Design review of an antibody Fv against dihydroneopterin aldolase

Target, dihydroneopterin aldolase from a Marinimicrobia bacterium: MHKYKIKDLKFHGYHGLYEEEKENGQNFFITISYEVKNSNDIKDEIHDVIDYSMIIKHTKFIFKSKRYVLMENLCKDIYDYLTSRFPVINLSIEIKKINPTLNDEVEYISTLYNG

Starting binder, with VH and VL each numbered sequentially: VH: QVQLPESGPRLVKPSETLSLTCSVSGESITNDEAQWTWIRQHPGKGLEWIGNILDGLPPEYSPSLKTRLTISIDTSKNQFYLRLNSATAADTAVYYCARLSTMVEGKVPLGMALDVWGQGTTVTVSS VL: DIVMTQSPLSLPVTPGEPASISCRSSQSLVDSDGQLLLDWYLQKPGQSPQLLIYLASKRASGVPDRFSGSGSGTYFTLKISRVEAEDVGVYYCMQGLKLPFTFGQGTKVEIK

In silico complex, binder last:
Amino acid sequence: MHKYKIKDLKFHGYHGLYEEEKENGQNFFITISYEVKNSNDIKDEIHDVIDYSMIIKHTKFIFKSKRYVLMENLCKDIYDYLTSRFPVINLSIEIKKINPTLNDEVEYISTLYNG
Amino acid sequence: QVQLPESGPRLVKPSETLSLTCSVSGESITNDEAQWTWIRQHPGKGLEWIGNILDGLPPEYSPSLKTRLTISIDTSKNQFYLRLNSATAADTAVYYCARLSTMVEGKVPLGMALDVWGQGTTVTVSS
Amino acid sequence: DIVMTQSPLSLPVTPGEPASISCRSSQSLVDSDGQLLLDWYLQKPGQSPQLLIYLASKRASGVPDRFSGSGSGTYFTLKISRVEAEDVGVYYCMQGLKLPFTFGQGTKVEIK
């Protein structure tokens, strides 16, 4: 079974709990990991493999549709949207923020949702 | 200023295809932050959502119309289309195109709403 | 489908007086982030609908401050603090939480 990963998809947005995140915005990095339903016998045809550009476009749509206060909800909404549109299994959505506003001692904080 | 004039035949015979065009002016139909929407209003009745399309994604259709319905985009003409097969008298309505767009405060997206509507076009399905 | 029920269906008003329209949904309209996905539209006589209120309480651009929206969960209210003659028409609520998007039946506001 093939496993697929889109690593560190970069989007700018205004998500987050804190007022300076809302005012200033920041870059977010989204990693999407998945397997494809019924991928036991992949023939050389495009419909046997999900076009990852469509996964990226759907992810961008959710990311840009509104401001999320909690990364957990953004992760879950991306997860739910992708599972409703694509034949994916073992889907995992991770959203990373670098240099979070209130923590000087970490390199980044991330939120992961896998169902 | 964004405008969404609808056009197409105003009389359609039963069993034929109802076809409408929405011409988008004042912005590009490829705008990633808007979905292009068809809504109809039956005589003396309320509003019914038909479907949405975002350029590059499959359209969303009302379940009640889905088996007869096609919504499509032509980016070179800056237009989107409604095709409803096997028309019946129940399809007689005023048809609106509308923009489902991201509402903002400053740069911050809040959510989506139908902020621009076409003038509406009446389609009658009658023998 | 989420059913939207408006009350009253007809609302005769006197200019200068307040008016109130309610909208009830068959399911909660709270999204995953706590926002209320309920909009209000006004269709003036002979015109297309126009957006008044989105996210239950936010006025669209150019909408006078005499219009206000509120609500929670499954019950929503549009208020006009002082009705003007130009406010006549049919008011619709719409839920945007779950496809298909659905409208209330409309409330016709007219001068007594």

All structures and binding effects described here are computed predictions, not laboratory measurements.

1. The first step makes VH G56I and T102V. VH Gly56 grazes target Met54 and Lys57, and VH Thr102 grazes target Lys64 and Ser65. After these mutations, the binder is predicted to gain affinity over the start, and it becomes the current lead. VH Val102 rests against target Ser65, and although VH Ile56 makes little contact, neighbouring VH Asp55 gains a salt bridge to target Lys57. Either contact could explain the gain.

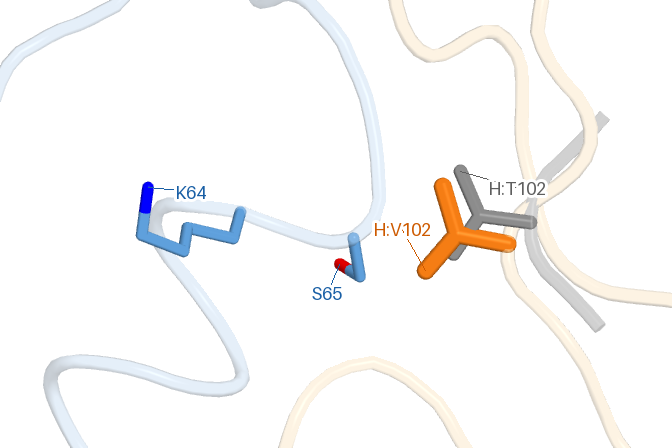
VH T102V beside target Lys64 and Ser65, with the old side chain gray, the new one orange and target residues blue. In every panel, a dashed line is a polar contact in that particular model; the text goes by what most predictions agree on, which may be fewer bonds.

2. This step combines VH Q35L, L57Y and P58G with VL Q35D. VH Gln35 touches target Phe61, VH Leu57 covers target Met54, Lys57 and His58, VH Pro58 also meets that methionine, and VL Gln35 skims target Lys66. Predicted affinity is improved, and all four are kept. VH Leu35 retains the phenylalanine contact, VH Tyr57 spans target Met54 and Phe86, and the VH Gly58 backbone hydrogen-bonds to target Arg85. VL Asp35 forms a salt bridge with target Lys66. Nonpolar fit and charge pairing may both contribute.

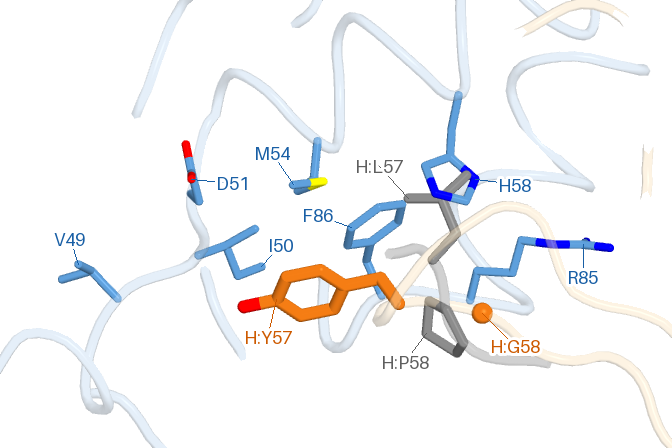
VH L57Y and P58G near target Met54, His58, Arg85 and Phe86, with the old binder laid onto the new pose.

3. VH D32W and VL D33W replace aspartates that form salt bridges with target Lys60 and Lys66, respectively. The VL aspartate also contacts target Val69 and Asn73. With both tryptophans, affinity is expected to decrease sharply, so the current lead stays. The variant cannot be placed reliably on the target. Trading two charge pairs for bulky rings is a plausible cause.

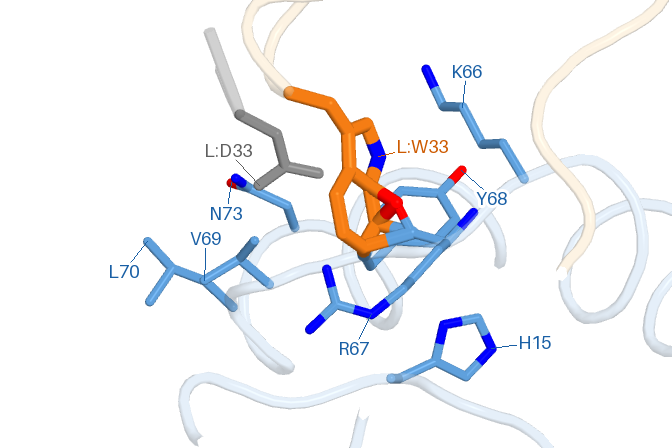
VL D33W with target Lys66, Tyr68, Val69 and Asn73.

4. VH P59I alters a proline with no lasting target contact, and VL S32D alters a serine lying against target Asn73. As a result, computed affinity increases, and both carry forward. VH Ile59 still makes no lasting contact and VL Asp32 only brushes the asparagine, so their own contacts do not explain the gain. It may be indirect, since VL Asp33 picks up a hydrogen bond to the target Val69 backbone.

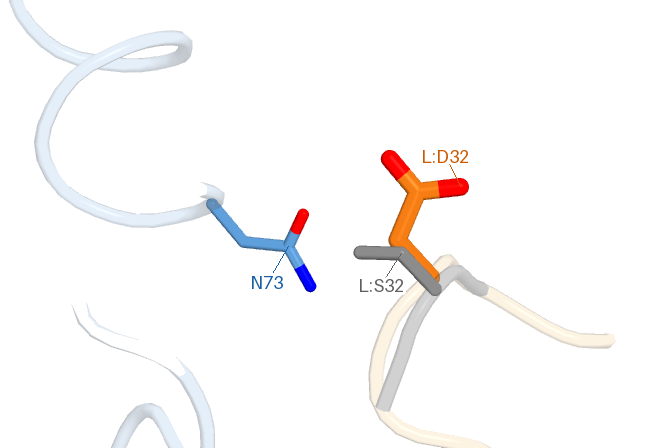
VL S32D beside target Asn73.

5. In CDR-H3, VH K107F and M112V change residues resting on target Tyr14 and Phe61, respectively. The pair is predicted to make the Fv bind far worse and is dropped. VH Phe107 still meets the tyrosine, but VH Val112 scarcely reaches the phenylalanine. Valine may be too short here, though removing the lysine could also matter.

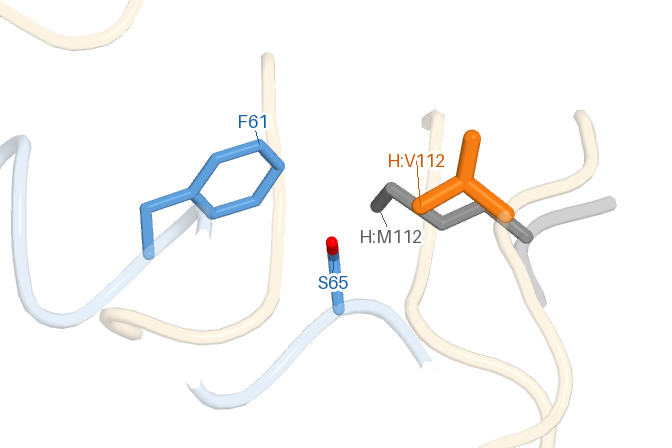
VH M112V with target Phe61 and Ser65.

6. Next come VH G58E and VL D32L. The glycine lightly touches target His58, Tyr81 and Arg85, and the aspartate brushes target Asn73. After these mutations, the binder shows a predicted loss in affinity, and neither is kept. VH Glu58 gains a hydrogen bond to target Tyr81 and a salt bridge to Arg85, while VL Leu32 settles against the asparagine. However, VH Leu54 loses target His58 and VL Asp33 loses target Val69, which may outweigh the additions.

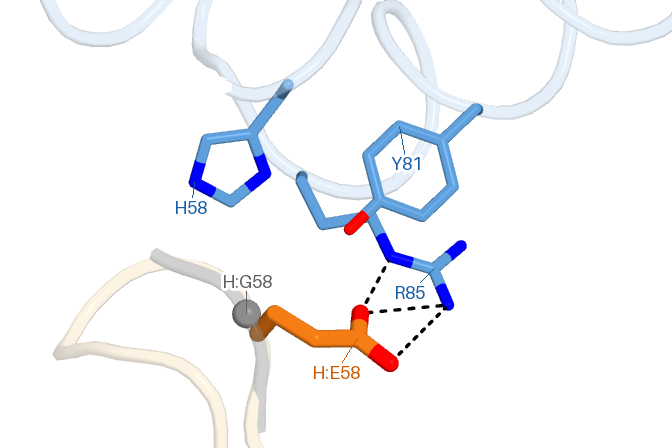
VH G58E with target His58, Tyr81 and Arg85.

7. VH L110S accompanies VL D33Y. The leucine skims target Ser65 and Lys66, while the aspartate pairs with that lysine, touches target Tyr68, and hydrogen-bonds to target Asn73 and the Val69 backbone. Modelled affinity is compromised, so the current lead stands. VL Tyr33 lies against target Lys66 and Tyr68 without those polar bonds, and VH Ser110 has no lasting contact. VH Pro109 also loses its backbone bond to target Arg67. Ring packing seems a poor substitute for this polar network.

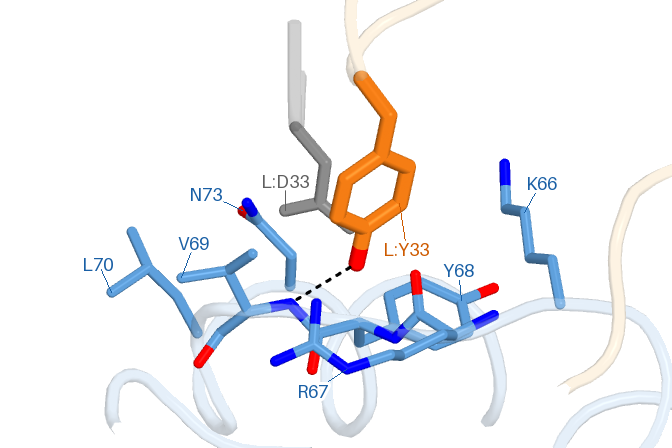
VL D33Y with target Lys66, Arg67, Tyr68, Val69 and Asn73.

8. VH L35Q and G58P restore two starting residues. The leucine sits on target Phe61, and the glycine grazes target His58, Tyr81 and Arg85. With these reversions, affinity is expected to decrease, and they are set aside. VH Gln35 adds a hydrogen bond to target Tyr81, and VH Pro58 presses on target His58, Arg85 and Phe86, but VH Asp55 loses its hold on the histidine. As in step 6, new contacts may come at the expense of more useful ones.

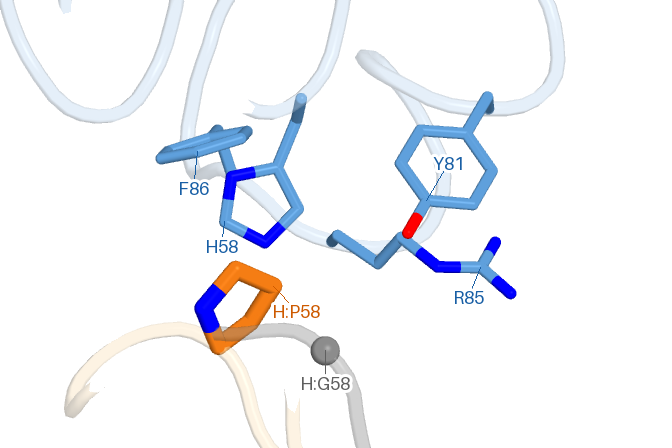
VH G58P with target His58, Tyr81, Arg85 and Phe86.

9. VH V102W and V108E replace one valine against target Ser65 and another against target Tyr14 and Arg67. As a result, predicted affinity falls steeply, and both valines stay. No dependable binding arrangement emerges. Tryptophan may crowd the helix, or glutamate may bury charge where a nonpolar group fits.

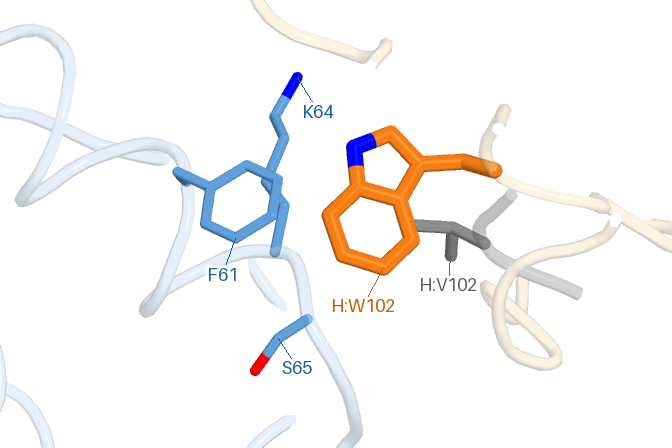
VH V102W with target Phe61, Lys64 and Ser65.

10. This step pairs VH A34G with D55E. The alanine grazes target Phe61, while the aspartate touches target Met54, pairs with Lys57 and hydrogen-bonds to His58. The mutations are predicted to make the Fv bind worse and are not retained. VH Gly34 remains marginal, and VH Glu55 keeps the salt bridge but lacks the hydrogen bond. Its extra methylene may misplace the carboxylate, or glycine may loosen CDR-H1.

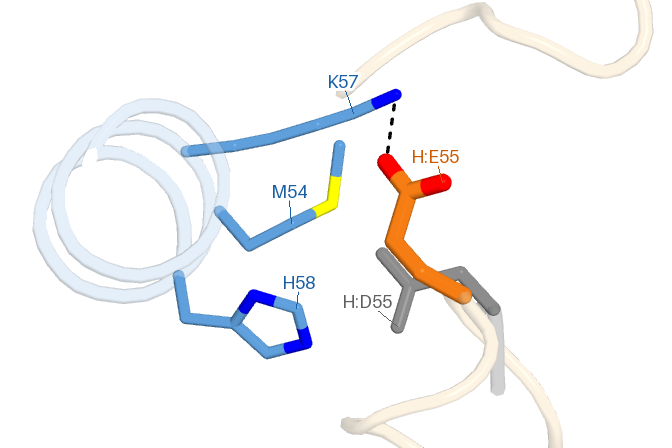
VH D55E with target Met54, Lys57 and His58.

11. VH L54T, Y57F and M112F come with VL D32G. VH Leu54 lies across target Lys57, His58 and Phe61, and VH Tyr57 across target Met54 and Phe86. VH Met112 meets target Phe61, and VL Asp32 brushes target Asn73. After these mutations, the binder shows a large computed loss in affinity, and all are discarded. VH Thr54 disengages, VH Phe57 keeps only the methionine contact, and VH Asp55 loses target His58. This erosion of CDR-H2 probably outweighs new contacts from VH Phe112 and the VL Gly32 backbone.

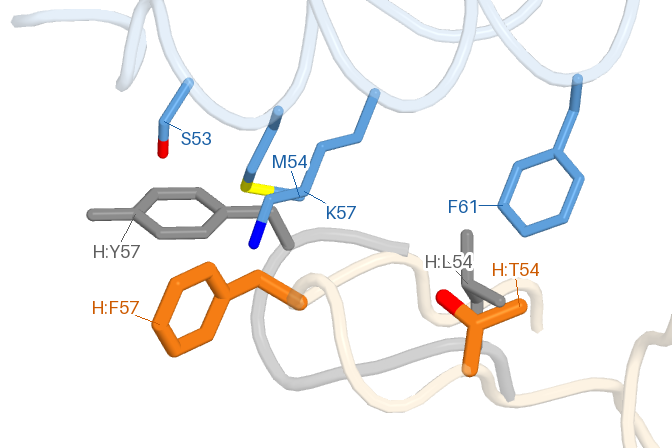
VH Y57F and L54T near target Met54, Lys57 and Phe61, with the old binder laid onto the new pose.

12. VH L54G and D55Q change neighbours that together cover target Met54, Lys57, His58 and Phe61. Predicted affinity is severely compromised, leaving the current lead in place. The modelled complex is too uncertain to show contacts, but removing both a nonpolar side chain and a salt bridge likely undermines the grip on this helix.

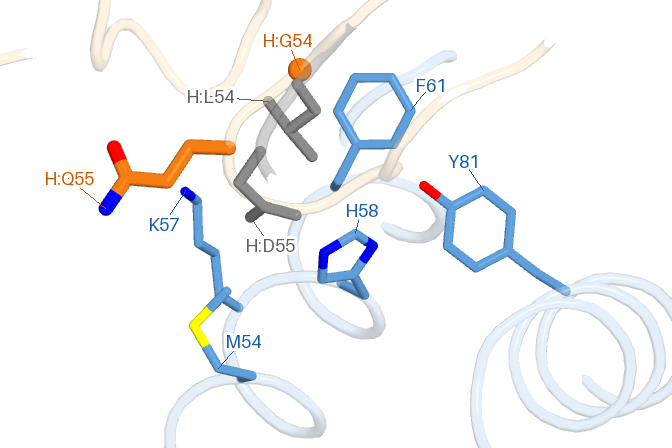
VH D55Q and L54G near target Met54, Lys57, His58 and Phe61, with the variant laid onto the earlier pose.

13. VH A34P, Y57F and L110P join VL D35E. The alanine and leucine make only glancing contacts, the tyrosine covers target Met54 and Phe86, and the aspartate pairs with target Lys66. With this set, affinity is expected to drop greatly, so none carries forward. There is no trustworthy placement to interpret. The prolines may distort their loops, but the two conservative mutations cannot be cleared.

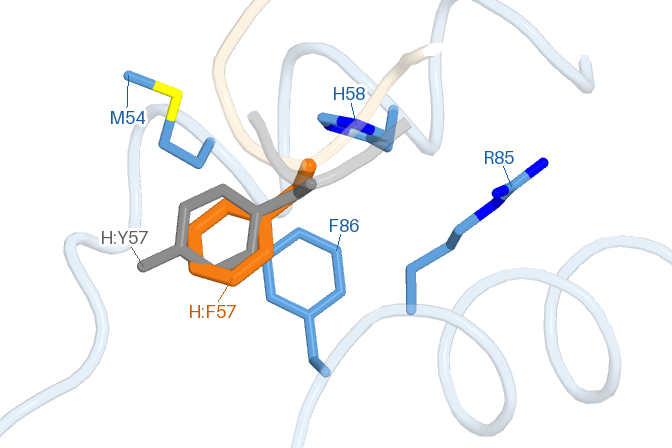
VH Y57F with target Met54, His58, Arg85 and Phe86.

14. VH E60I, P109N and G111Q are combined with VL D33E. VH Glu60 pairs with target Arg85, VH Pro109 touches target Lys64 and Lys66 and bonds to the Arg67 backbone, and VH Gly111 skims target Ser65 and Lys66. VL Asp33 holds the network described in step 7. As a result of the four mutations, computed affinity decreases heavily, and the current lead remains. The binding geometry is unresolved, so lost charge pairing and an altered CDR-H3 shape are only candidate causes.

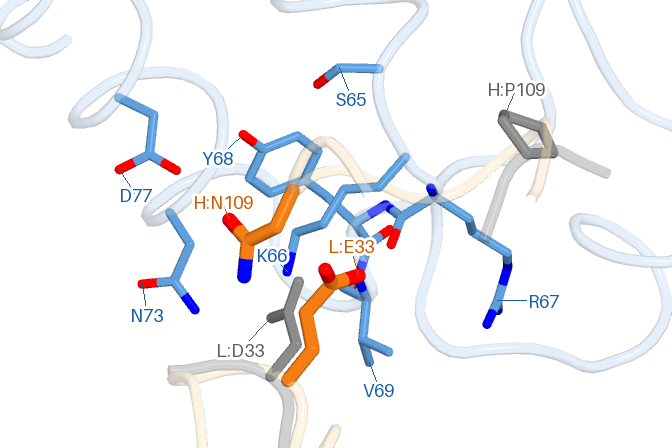
VL D33E and VH P109N near target Lys66, Arg67, Val69 and Asn73, with the variant laid onto the earlier pose.

15. VH E60D shortens the glutamate that lies against and pairs with target Arg85, while VL A56V changes a CDR-L2 residue without lasting contact. The pair is predicted to make the Fv bind better and enters the current lead. VH Asp60 keeps the salt bridge, and VL Val56 stays off the target. New hydrogen bonds join the VL Asp32 backbone to target Asn73 and VL Asp33 to the target Leu70 backbone. This suggests a subtle repositioning, attributable to neither mutation alone.

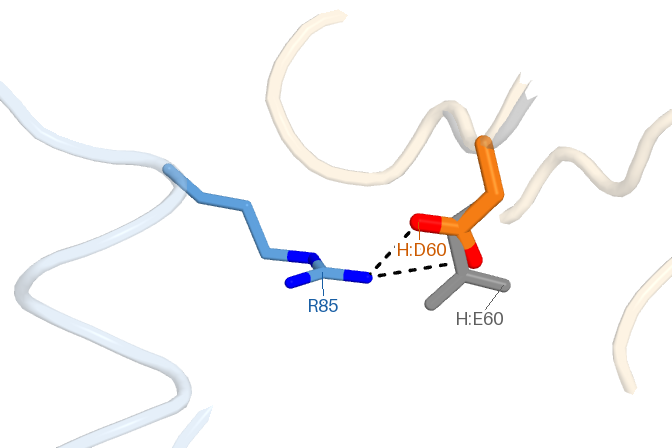
VH E60D beside target Arg85.

16. VH L54N and Y57W replace the leucine on target Lys57, His58 and Phe61 and the tyrosine on target Met54 and Phe86. After these mutations, the binder shows a large predicted loss in affinity, and both are rejected. VH Trp57 shifts to target His58, Phe61, Ile62 and Tyr81, while VH Asn54 disengages and VH Asp55 loses its salt bridge and hydrogen bond. The larger ring apparently cannot compensate for the disrupted loop contacts.

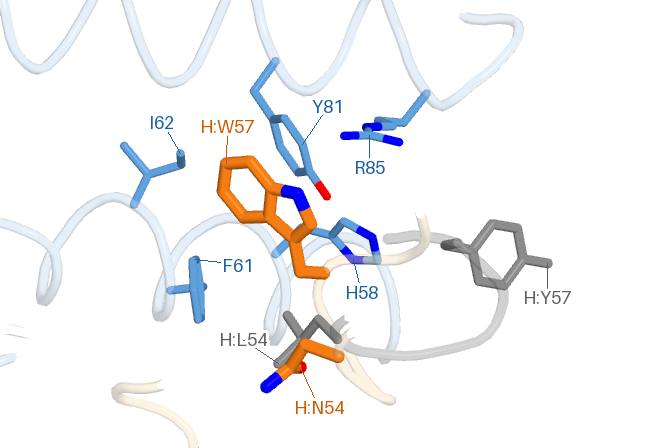
VH Y57W and L54N near target His58, Phe61, Ile62 and Tyr81, with the old binder laid onto the new pose.

The best design overall comes from step 15, with a confidently modelled interface and far better predicted binding than the start. It carries VH Q35L, G56I, L57Y, P58G, P59I, E60D and T102V, plus VL S32D, Q35D and A56V.

Final sequence: VH: QVQLPESGPRLVKPSETLSLTCSVSGESITNDEALWTWIRQHPGKGLEWIGNILDIYGIDYSPSLKTRLTISIDTSKNQFYLRLNSATAADTAVYYCARLSVMVEGKVPLGMALDVWGQGTTVTVSS VL: DIVMTQSPLSLPVTPGEPASISCRSSQSLVDDDGDLLLDWYLQKPGQSPQLLIYLVSKRASGVPDRFSGSGSGTYFTLKISRVEAEDVGVYYCMQGLKLPFTFGQGTKVEIK

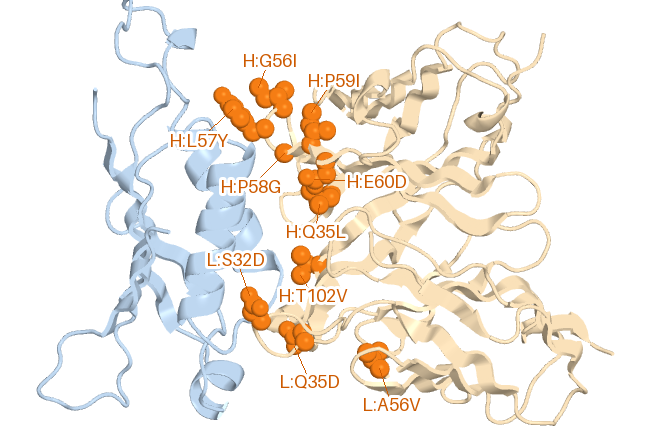
The final complex, with the target pale blue, the binder pale orange and side chains that differ from the start as orange spheres.

The predictions favor a binder that meets this target's basic residues with acids. VH Asp32 and Glu33 cover target Lys60 and Lys64, VH Asp55 pairs with target Lys57, and VH Asp60 with target Arg85. VL Asp31, Asp33 and Asp35 surround target Lys66. Aspartate looks especially suitable at VH 55 and VL 33, where it also makes hydrogen bonds.

They also favor nonpolar packing: VH Leu35, Leu54 and Met112 around target Phe61, VH Tyr57 across target Met54 and Phe86, and compact VH Val102, Val108 and Pro109 along target Lys64 to Arg67. At VH 58, glycine appears preferable to side chains that add contacts.

The changes to avoid are small or polar residues at VH 54, aromatic rings replacing paired aspartates, lengthening those aspartates to glutamate, and new contacts that displace existing ones. Because every step changes several residues, these preferences are inferred from combinations, with the most consistent support for keeping VH Leu54 and VL Asp33.